A nanobody against the MXAN-0049 domain protein, one variant at a time

The target was the Immunity MXAN-0049 protein domain-containing protein from Myxococcaceae, and the binder was a nanobody. Residues are numbered sequentially along each chain as shown, not by an antibody scheme.

Target: MSFLPWLSDDENDAYAWVTYAPDALRKEPKEYELHEGVTVQRWYPANVTFPLAEDRGLELTDSIPNTLDLIIASERLKQFLEANAGARMEFLPARLLDQKDRIVPEPFYVLNLLEVVECVDLEKSQYERSVMDPTFIAWFSLLVLDAARIPPQAKLFRLKEKPDLILIREDLAQVLVNEDYTGMMFLELEEYGREWGRT
Starting nanobody, the first template: QVQLQESGGGLVQPGGSLRLSCAASGSNPSIYLMGWYRQAPGKQREQVATIRSDGTTNYADSVKGRFTISRDNAKNTVYLQMNSLKPEDTAVYYCNALLSTKGRIKSSSWGQGTQVTVSS

Folding the sequences together gives this model.
Amino acid sequence: MSFLPWLSDDENDAYAWVTYAPDALRKEPKEYELHEGVTVQRWYPANVTFPLAEDRGLELTDSIPNTLDLIIASERLKQFLEANAGARMEFLPARLLDQKDRIVPEPFYVLNLLEVVECVDLEKSQYERSVMDPTFIAWFSLLVLDAARIPPQAKLFRLKEKPDLILIREDLAQVLVNEDYTGMMFLELEEYGREWGRT
Amino acid sequence: QVQLQESGGGLVQPGGSLRLSCAASGSNPSIYLMGWYRQAPGKQREQVATIRSDGTTNYADSVKGRFTISRDNAKNTVYLQMNSLKPEDTAVYYCNALLSTKGRIKSSSWGQGTQVTVSS
Repeated sequence: MSFLPWLSDDENDAYAWVTYAPDALRKEPKEYELHEGVTVQRWYPANVTFPLAEDRGLELTDSIPNTLDLIIASERLKQFLEANAGARMEFLPARLLDQKDRIVPEPFYVLNLLEVVECVDLEKSQYERSVMDPTFIAWFSLLVLDAARIPPQAKLFRLKEKPDLILIREDLAQVLVNEDYTGMMFLELEEYGREWGRT
Repeated sequence: QVQLQESGGGLVQPGGSLRLSCAASGSNPSIYLMGWYRQAPGKQREQVATIRSDGTTNYADSVKGRFTISRDNAKNTVYLQMNSLKPEDTAVYYCNALLSTKGRIKSSSWGQGTQVTVSS
């Protein structure tokens, strides 16, 4: 079973976006943990509020497109993932501030996915390591997975060598598409190193 | 646009066999994953089997060992061979294609469905 990068849908101009993290997160010394697959509930601030971008669309989606490498999930998407992903997860409360500076009444959540899998085929992949921490990969020009290292039951996980990248099993992705969940897109793995994953 | 047309449904006795076909036509977007779904009256639609372009398959537990999905790339057709049919297999069977546009996957196409009825 193949896996797909979970990315923001950047092809629908009607969608609302988050392009900026609130001060509560930006000033938190441990903010980087939101992308590493570790629990953050002990430090995650109360009333985290993401302003929606003023220069983008107005339509709220199930996965709010964003530039922060986050999954910002609707209640509907949260319930779907709780029922179907079979993954350790924290759903961290997140409010959205609309373009009129009002709190969006629908609840949203930052998904902190706690499943991490070491499955990059380093011999077949093409990549550059992080200068700041060489245990991580900074970008891929070609991402190849070693399927033998992926647990058979895994459906949704972070890549250990690049944990801000979330991978979803294609059958679970198909259910999301078939049930009309919006705001995310999935990327064929072969395309990840072309435009995506380079920075 | 991708269009899907199912065929091969019908009435069959328990223990019998049917072969469903799903012919894909159209030129864009490309097909990433094809599969069969079914929906019995009063039940949610469920995934039965999937097949990738490379021939990799997956099956629901309820049909493993009885159903076989296959493809003929030259005909753009996917098949579901259903053996040892049970009354519980009675449903409308739908073909589904997960679509890719330049590697971006966010849409699918459905067939109209074909009825399978397993009854004595």

The structures were computed, not measured, and so was every verdict on binding, which rests on how a structure prediction model scored the interface.

1. Status of S100L + R104K: predicted affinity diminished versus the template, which was kept. Both positions lie in CDR3. S100 had hydrogen-bonded to the target's E188, whereas L100 only packed against it. R104 had formed salt bridges with target D10, E11 and E195, and K104 kept all but the one to E195. Leucine cannot replace a polar partner for an acid, which may have contributed, but the mutations were not separated.

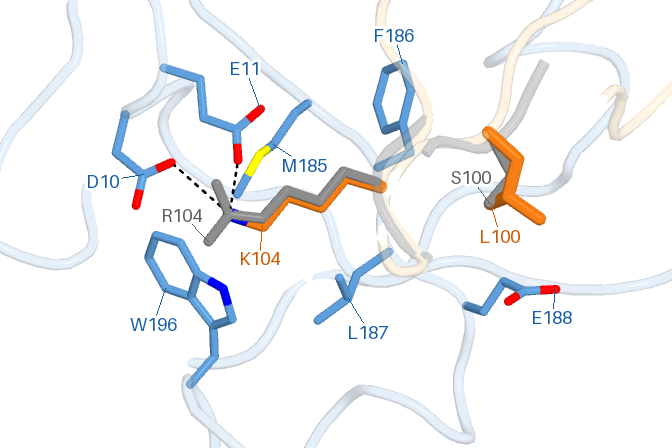
Close-up of S100L and R104K, with old side chains in gray, new ones in orange, and target residues including D10, E11 and E188 in blue. Throughout, dashed lines are the polar contacts of just the one model drawn; the discussion ignores those that don't recur across predictions.

2. So, the R104F + S108T variant versus the template: the two were predicted to bind about the same, and the template stayed. In CDR3, F104 gave up R104's salt bridges with target D10, E11 and E195 and packed on M185 and L187 instead. T108 kept the hydrogen bond of S108 to target N178 and added packing on V177 and N178. Greasy contacts may have made up for the lost charge pairs.

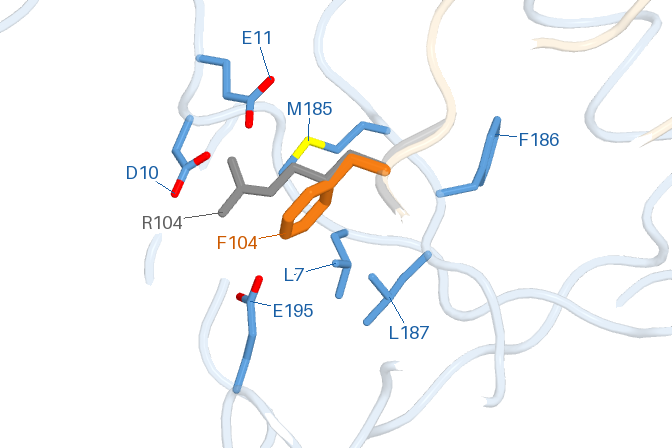
Close-up of R104F, with the old side chain in gray, the new one in orange, and target residues including E11, M185 and L187 in blue.

3. With S107T in place, predicted binding stayed level, and the template was unchanged. S107, near the end of CDR3, only grazed the target's V177, and T107 did the same. Threonine is a slightly larger side chain that keeps the hydroxyl, so a small effect is unsurprising at a spot with so little contact.

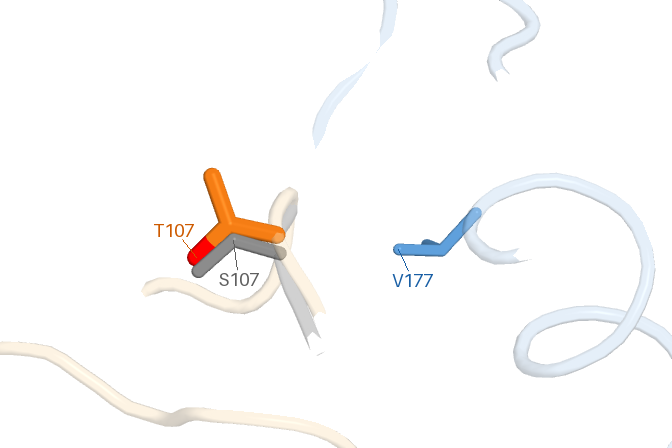
Close-up of S107T beside target V177, with the old side chain in gray and the new one in orange.

4. Status of N96H + L98N: predicted affinity diminished versus the template, so neither mutation was carried forward. In CDR3, N96 had hydrogen-bonded to target Q174 and N178, and H96 kept only the N178 bond while packing on that residue. L98 had packed on target Q174 and V177, and N98 traded this for a hydrogen bond to N178. Packing on target L4 and M1 by other binder residues also disappeared. Losing a hydrophobic side chain beside V177 is a likely factor, though the pair was tested together.

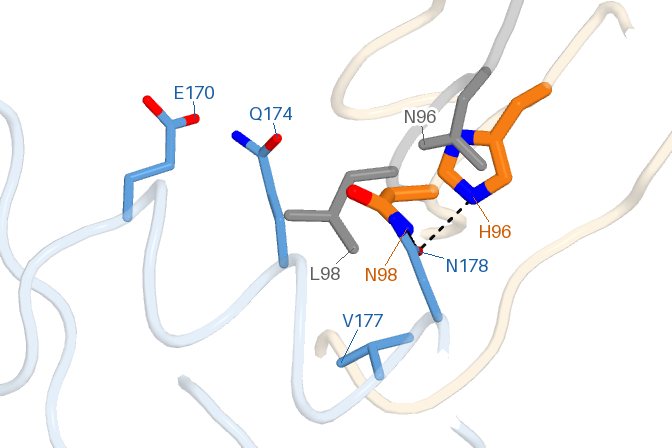
Close-up of N96H and L98N, with old side chains in gray, new ones in orange, and target residues including Q174, V177 and N178 in blue.

5. So, the L98H + G103A variant versus the template: it was predicted to bind far more weakly, and the template remained. In CDR3, L98 had packed on target Q174 and V177, and G103 had shared a backbone-to-backbone hydrogen bond with target E188. The model could not place this variant reliably, so there are no new contacts to compare and no way to divide the blame. Glycine has no side chain, so even alanine's small methyl may have been unwelcome there.

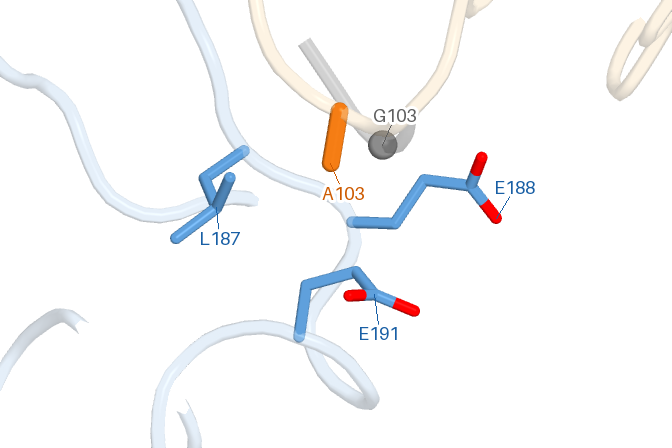
Close-up of G103A laid onto the earlier design's pose, with the old residue in gray, the new one in orange, and target L187, E188 and E191 in blue.

6. With Y32F + K106P in place, predicted binding fell, and the template was kept. Y32, in CDR1, had hydrogen-bonded to target E170 and packed on L4, E170 and E188. F32, lacking the hydroxyl, kept only the packing on L4 and E188. In CDR3, P106 still packed on target M185 but lost K106's salt bridges with D9 and E11. Both mutations removed polar or charged partners for target acids, a plausible joint reason that leaves their separate shares unknown.

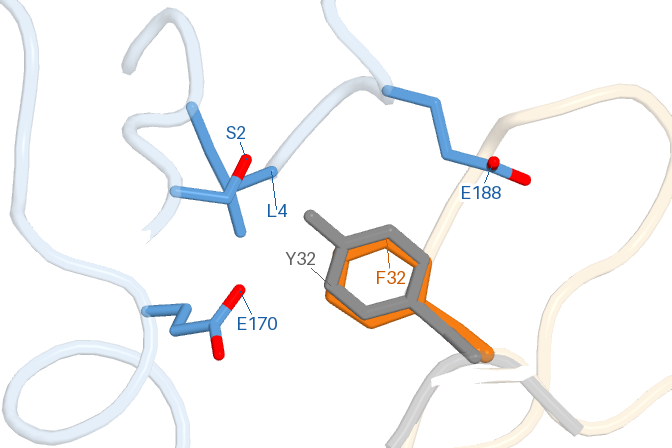
Close-up of Y32F, with the old side chain in gray, the new one in orange, and target residues including L4, E170 and E188 in blue.

7. Status of N96S + I105A: predicted affinity diminished versus the template, which stayed in place. In CDR3, S96 kept N96's hydrogen bond to target N178 but not the one to Q174. I105 had packed on target L4, F186 and E188. A105 lost that packing, although its backbone still hydrogen-bonded to the backbone of F186. The smaller side chain at 105 probably left too little hydrophobic contact, but N96S may have mattered too.

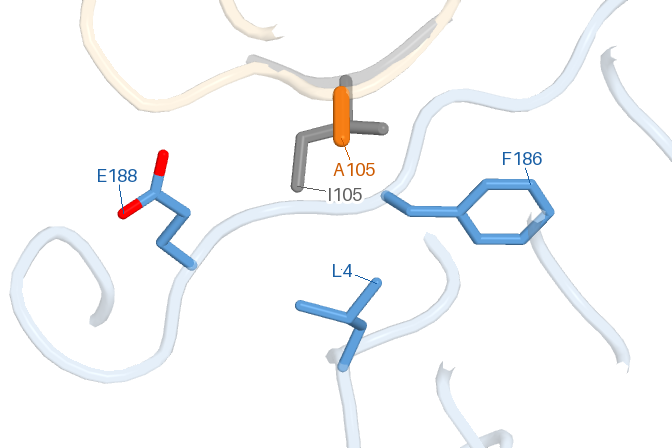
Close-up of I105A, with the old side chain in gray, the new one in orange, and target L4, F186 and E188 in blue.

8. So, the L99I + S107T variant versus the template: they were predicted to bind about the same, and the template did not change. L99, in CDR3, had no lasting contact with the target, and neither did I99. T107 grazed target V177, as S107 had. Leucine and isoleucine are similar in size and greasiness, which suits a quiet result.

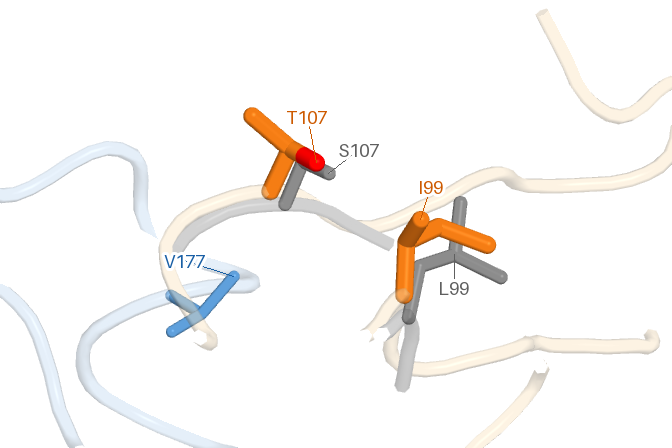
Close-up of L99I and S107T near target V177, with old side chains in gray and new ones in orange.

9. With K102Y in place, predicted binding stayed level, and the template was retained. K102, in CDR3, had only brushed the target's E191, and Y102 did no more. Elsewhere, the binder's R104 gained packing on target W196. Swapping a charged side chain for an aromatic one probably mattered little because position 102 had so slight a hold on the target.

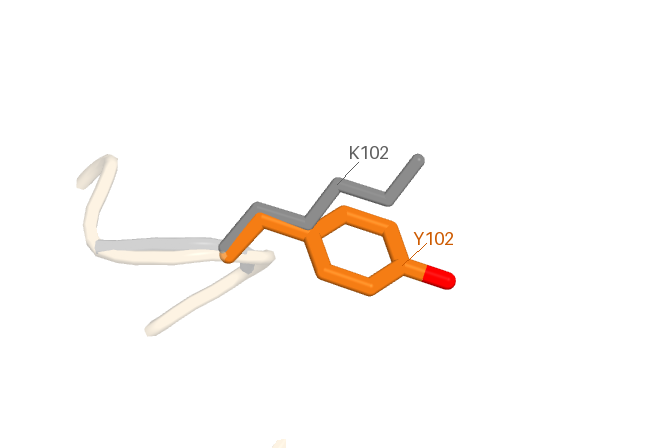
Close-up of K102Y, with the old side chain in gray, the new one in orange, and no target residue close enough to be drawn.

10. Status of I105T: predicted affinity diminished versus the template, which was kept. This mutation tested CDR3 position 105 alone. T105 kept the backbone-to-backbone hydrogen bond with target F186, and its side chain added another to the F186 backbone. It lost I105's packing on target L4, F186 and E188. The extra polar contact apparently did not repay the lost hydrophobic packing.

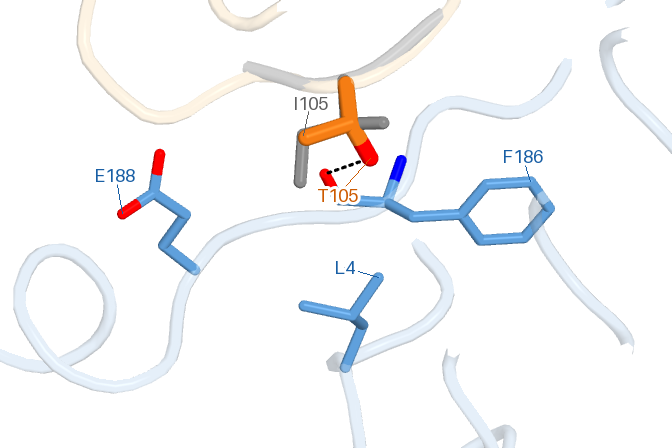
Close-up of I105T, with the old side chain in gray, the new one in orange, and target L4, F186 and E188 in blue.

11. So, the L33V + M34I variant versus the template: it was predicted to bind tighter, and it became the new template. In CDR1, L33 had packed on target E170, while the smaller V33 only skimmed E170 and Q174. Neither M34 nor I34 held a steady target contact. R104 gained packing on target W196, but K102Y had shown the same gain without improvement. The contacts therefore do not explain the result, and the mutations cannot be ranked against each other.

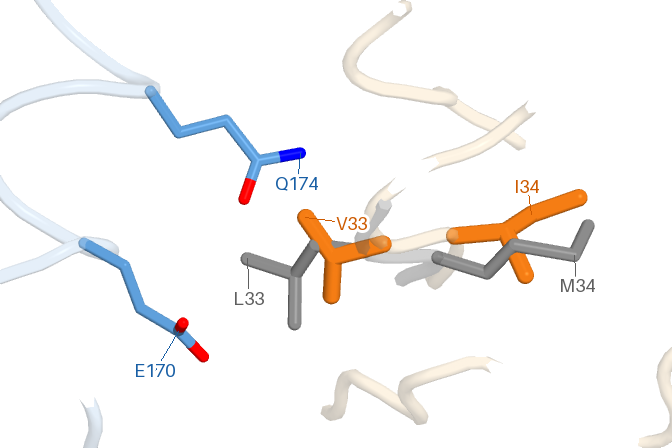
Close-up of L33V and M34I, with old side chains in gray, new ones in orange, and target E170 and Q174 in blue.

12. With R52S in place, predicted binding stayed level, and the V33 + I34 template was kept. R52, in CDR2, had hydrogen-bonded to target S2 and formed a salt bridge with E170. The short, uncharged S52 merely touched E170. The arginine's polar contacts were apparently not worth much here, perhaps because forming them also has a cost.

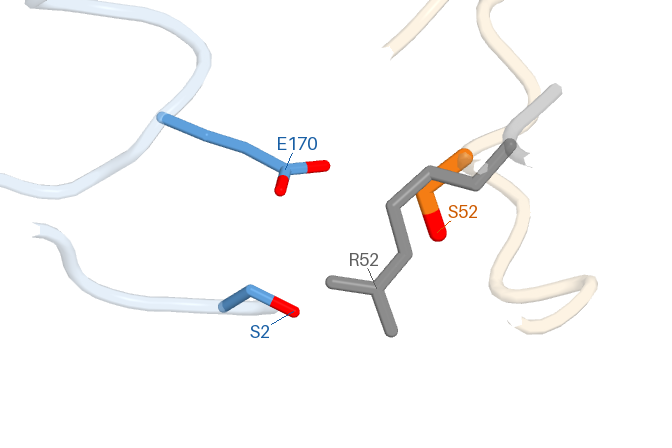
Close-up of R52S, with the old side chain in gray, the new one in orange, and target S2 and E170 in blue.

13. Status of K102R: predicted affinity was retained from the template, which stayed as it was. In CDR3, K102 had only brushed target E191, whereas R102 formed a salt bridge with E11. The positive charge was conserved, and the new pairing brought no predicted gain. Along with K102Y, this suggests a tolerant position.

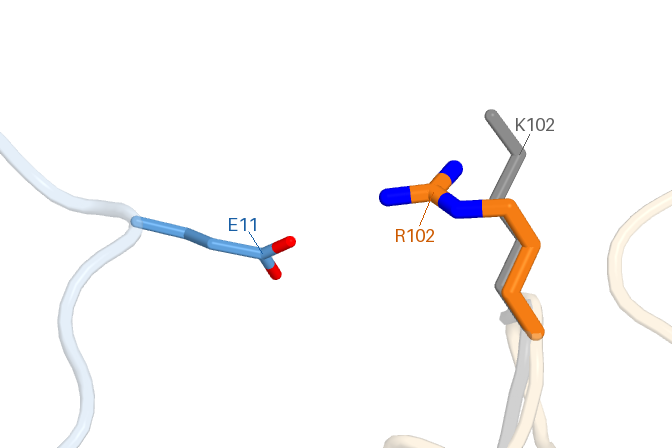
Close-up of K102R, with the old side chain in gray, the new one in orange, and target E11 in blue.

14. So, the S107K variant versus the template: it was predicted to bind tighter, and K107 joined V33 and I34 in the new template. In CDR3, K107 grazed target V177 just as S107 had, while neighboring K106 gained packing on target E11. These contacts do not account for the gain. An added positive charge near an acid-rich surface may have helped, which would also fit the level result for uncharged T107.

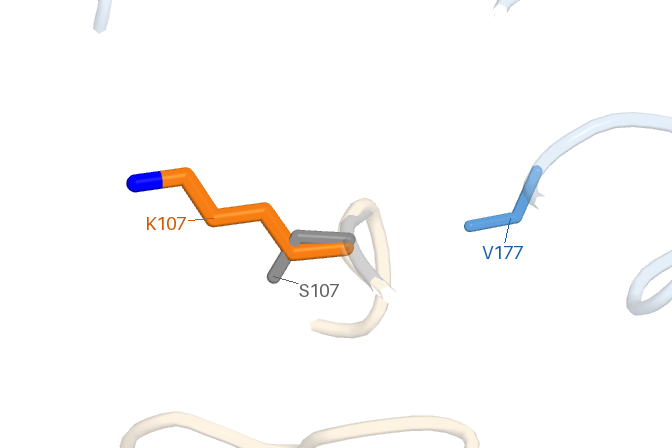
Close-up of S107K beside target V177, with the old side chain in gray and the new one in orange.

15. With S53R in place, predicted binding fell, and the template was kept. S53, in CDR2, had no steady target contact, while R53 formed a salt bridge with target E188. That should look favorable on charge alone, so the contacts do not explain the loss.

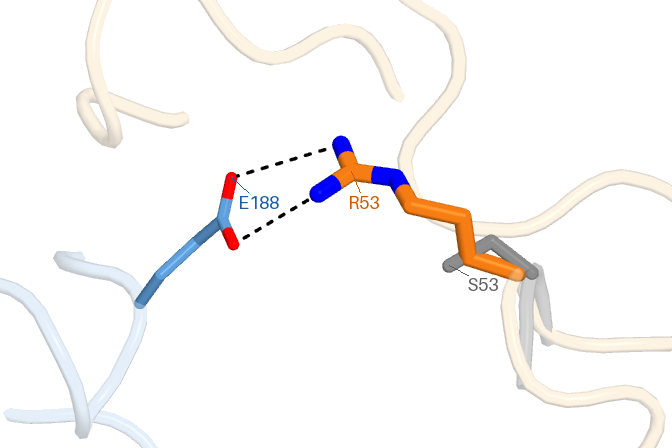
Close-up of S53R, with the old side chain in gray, the new one in orange, and target E188 in blue.

16. Status of R52K: predicted affinity diminished greatly versus the template, which was not changed. In CDR2, K52 kept R52's salt bridge with target E170 but lost the hydrogen bond to S2. That loss cannot be the whole reason, since S52 lacked both contacts and held level. The cause remains unclear.

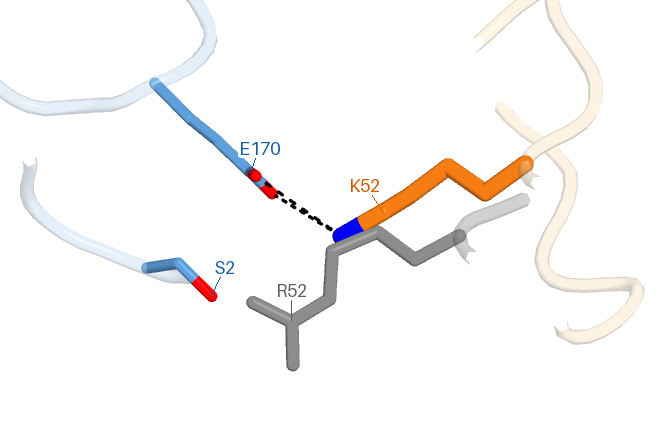
Close-up of R52K, with the old side chain in gray, the new one in orange, and target S2 and E170 in blue.

17. So, the R52W variant versus the template: it was predicted to bind tighter, and W52 was carried forward. In CDR2, R52's hydrogen bond to target S2 and salt bridge with E170 gave way to packing on M1, E170, D171 and Q174. Some nearby contacts with M1 and Q174 were lost, while Y37 gained a hydrogen bond to N178. The large aromatic side chain probably offered broader contact than the arginine.

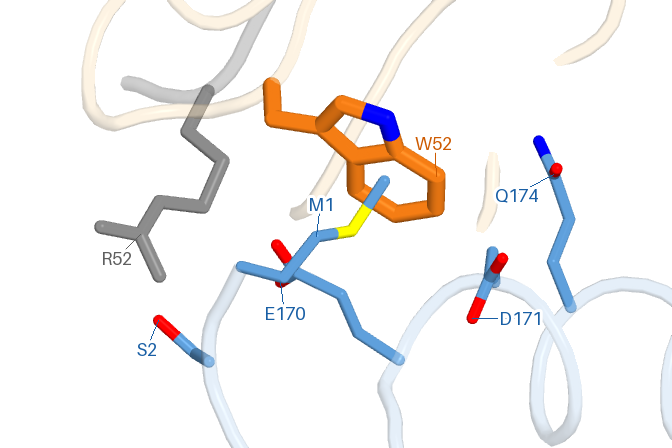
Close-up of R52W, with the old side chain in gray, the new one in orange, and target residues including M1, E170, D171 and Q174 in blue.

The overall best was the last template, carrying L33V + M34I + S107K + R52W. It was predicted to bind far better than the starting nanobody.

Best design: QVQLQESGGGLVQPGGSLRLSCAASGSNPSIYVIGWYRQAPGKQREQVATIWSDGTTNYADSVKGRFTISRDNAKNTVYLQMNSLKPEDTAVYYCNALLSTKGRIKKSSWGQGTQVTVSS

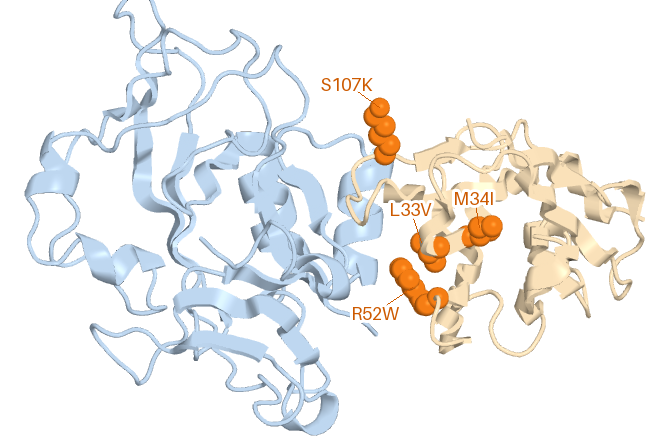
The whole complex, with the target in pale blue, the binder in pale orange, and the side chains that differ from the start as orange spheres.

What does this target want from a binder? The predictions favor a broad aromatic at CDR2 position 52, where tryptophan can lie against M1, E170, D171 and Q174. Serine was tolerated there, but lysine should be avoided, as should arginine at 53. In CDR3, they favor a bulky hydrophobe at 105 to pack near F186; threonine alone was worse, and alanine was worse in a pair. Leucine at 98, beside Q174 and V177, also looks worth keeping, though both replacements were tested alongside other mutations.

The target's acids call for polar or positive partners, with some freedom. K106 meets D9 and E11, Y32 meets E170, and S100 meets E188. Keeping them is the cautious choice, since changes there did worse only in pairs. R104 also pairs with acids, yet phenylalanine held level alongside S108T, so charge is not strictly required. G103, with its backbone bond to E188, is best left alone, and so is N96, which reaches N178, though neither was tested singly.

Lysine at 107 was favored, as was valine at 33 together with isoleucine at 34, even though none gained a firm contact. Position 102 accepted varied side chains. Above all, a new salt bridge or hydrogen bond is no guarantee of better predicted binding: K102R, S53R and I105T each gained one without improving.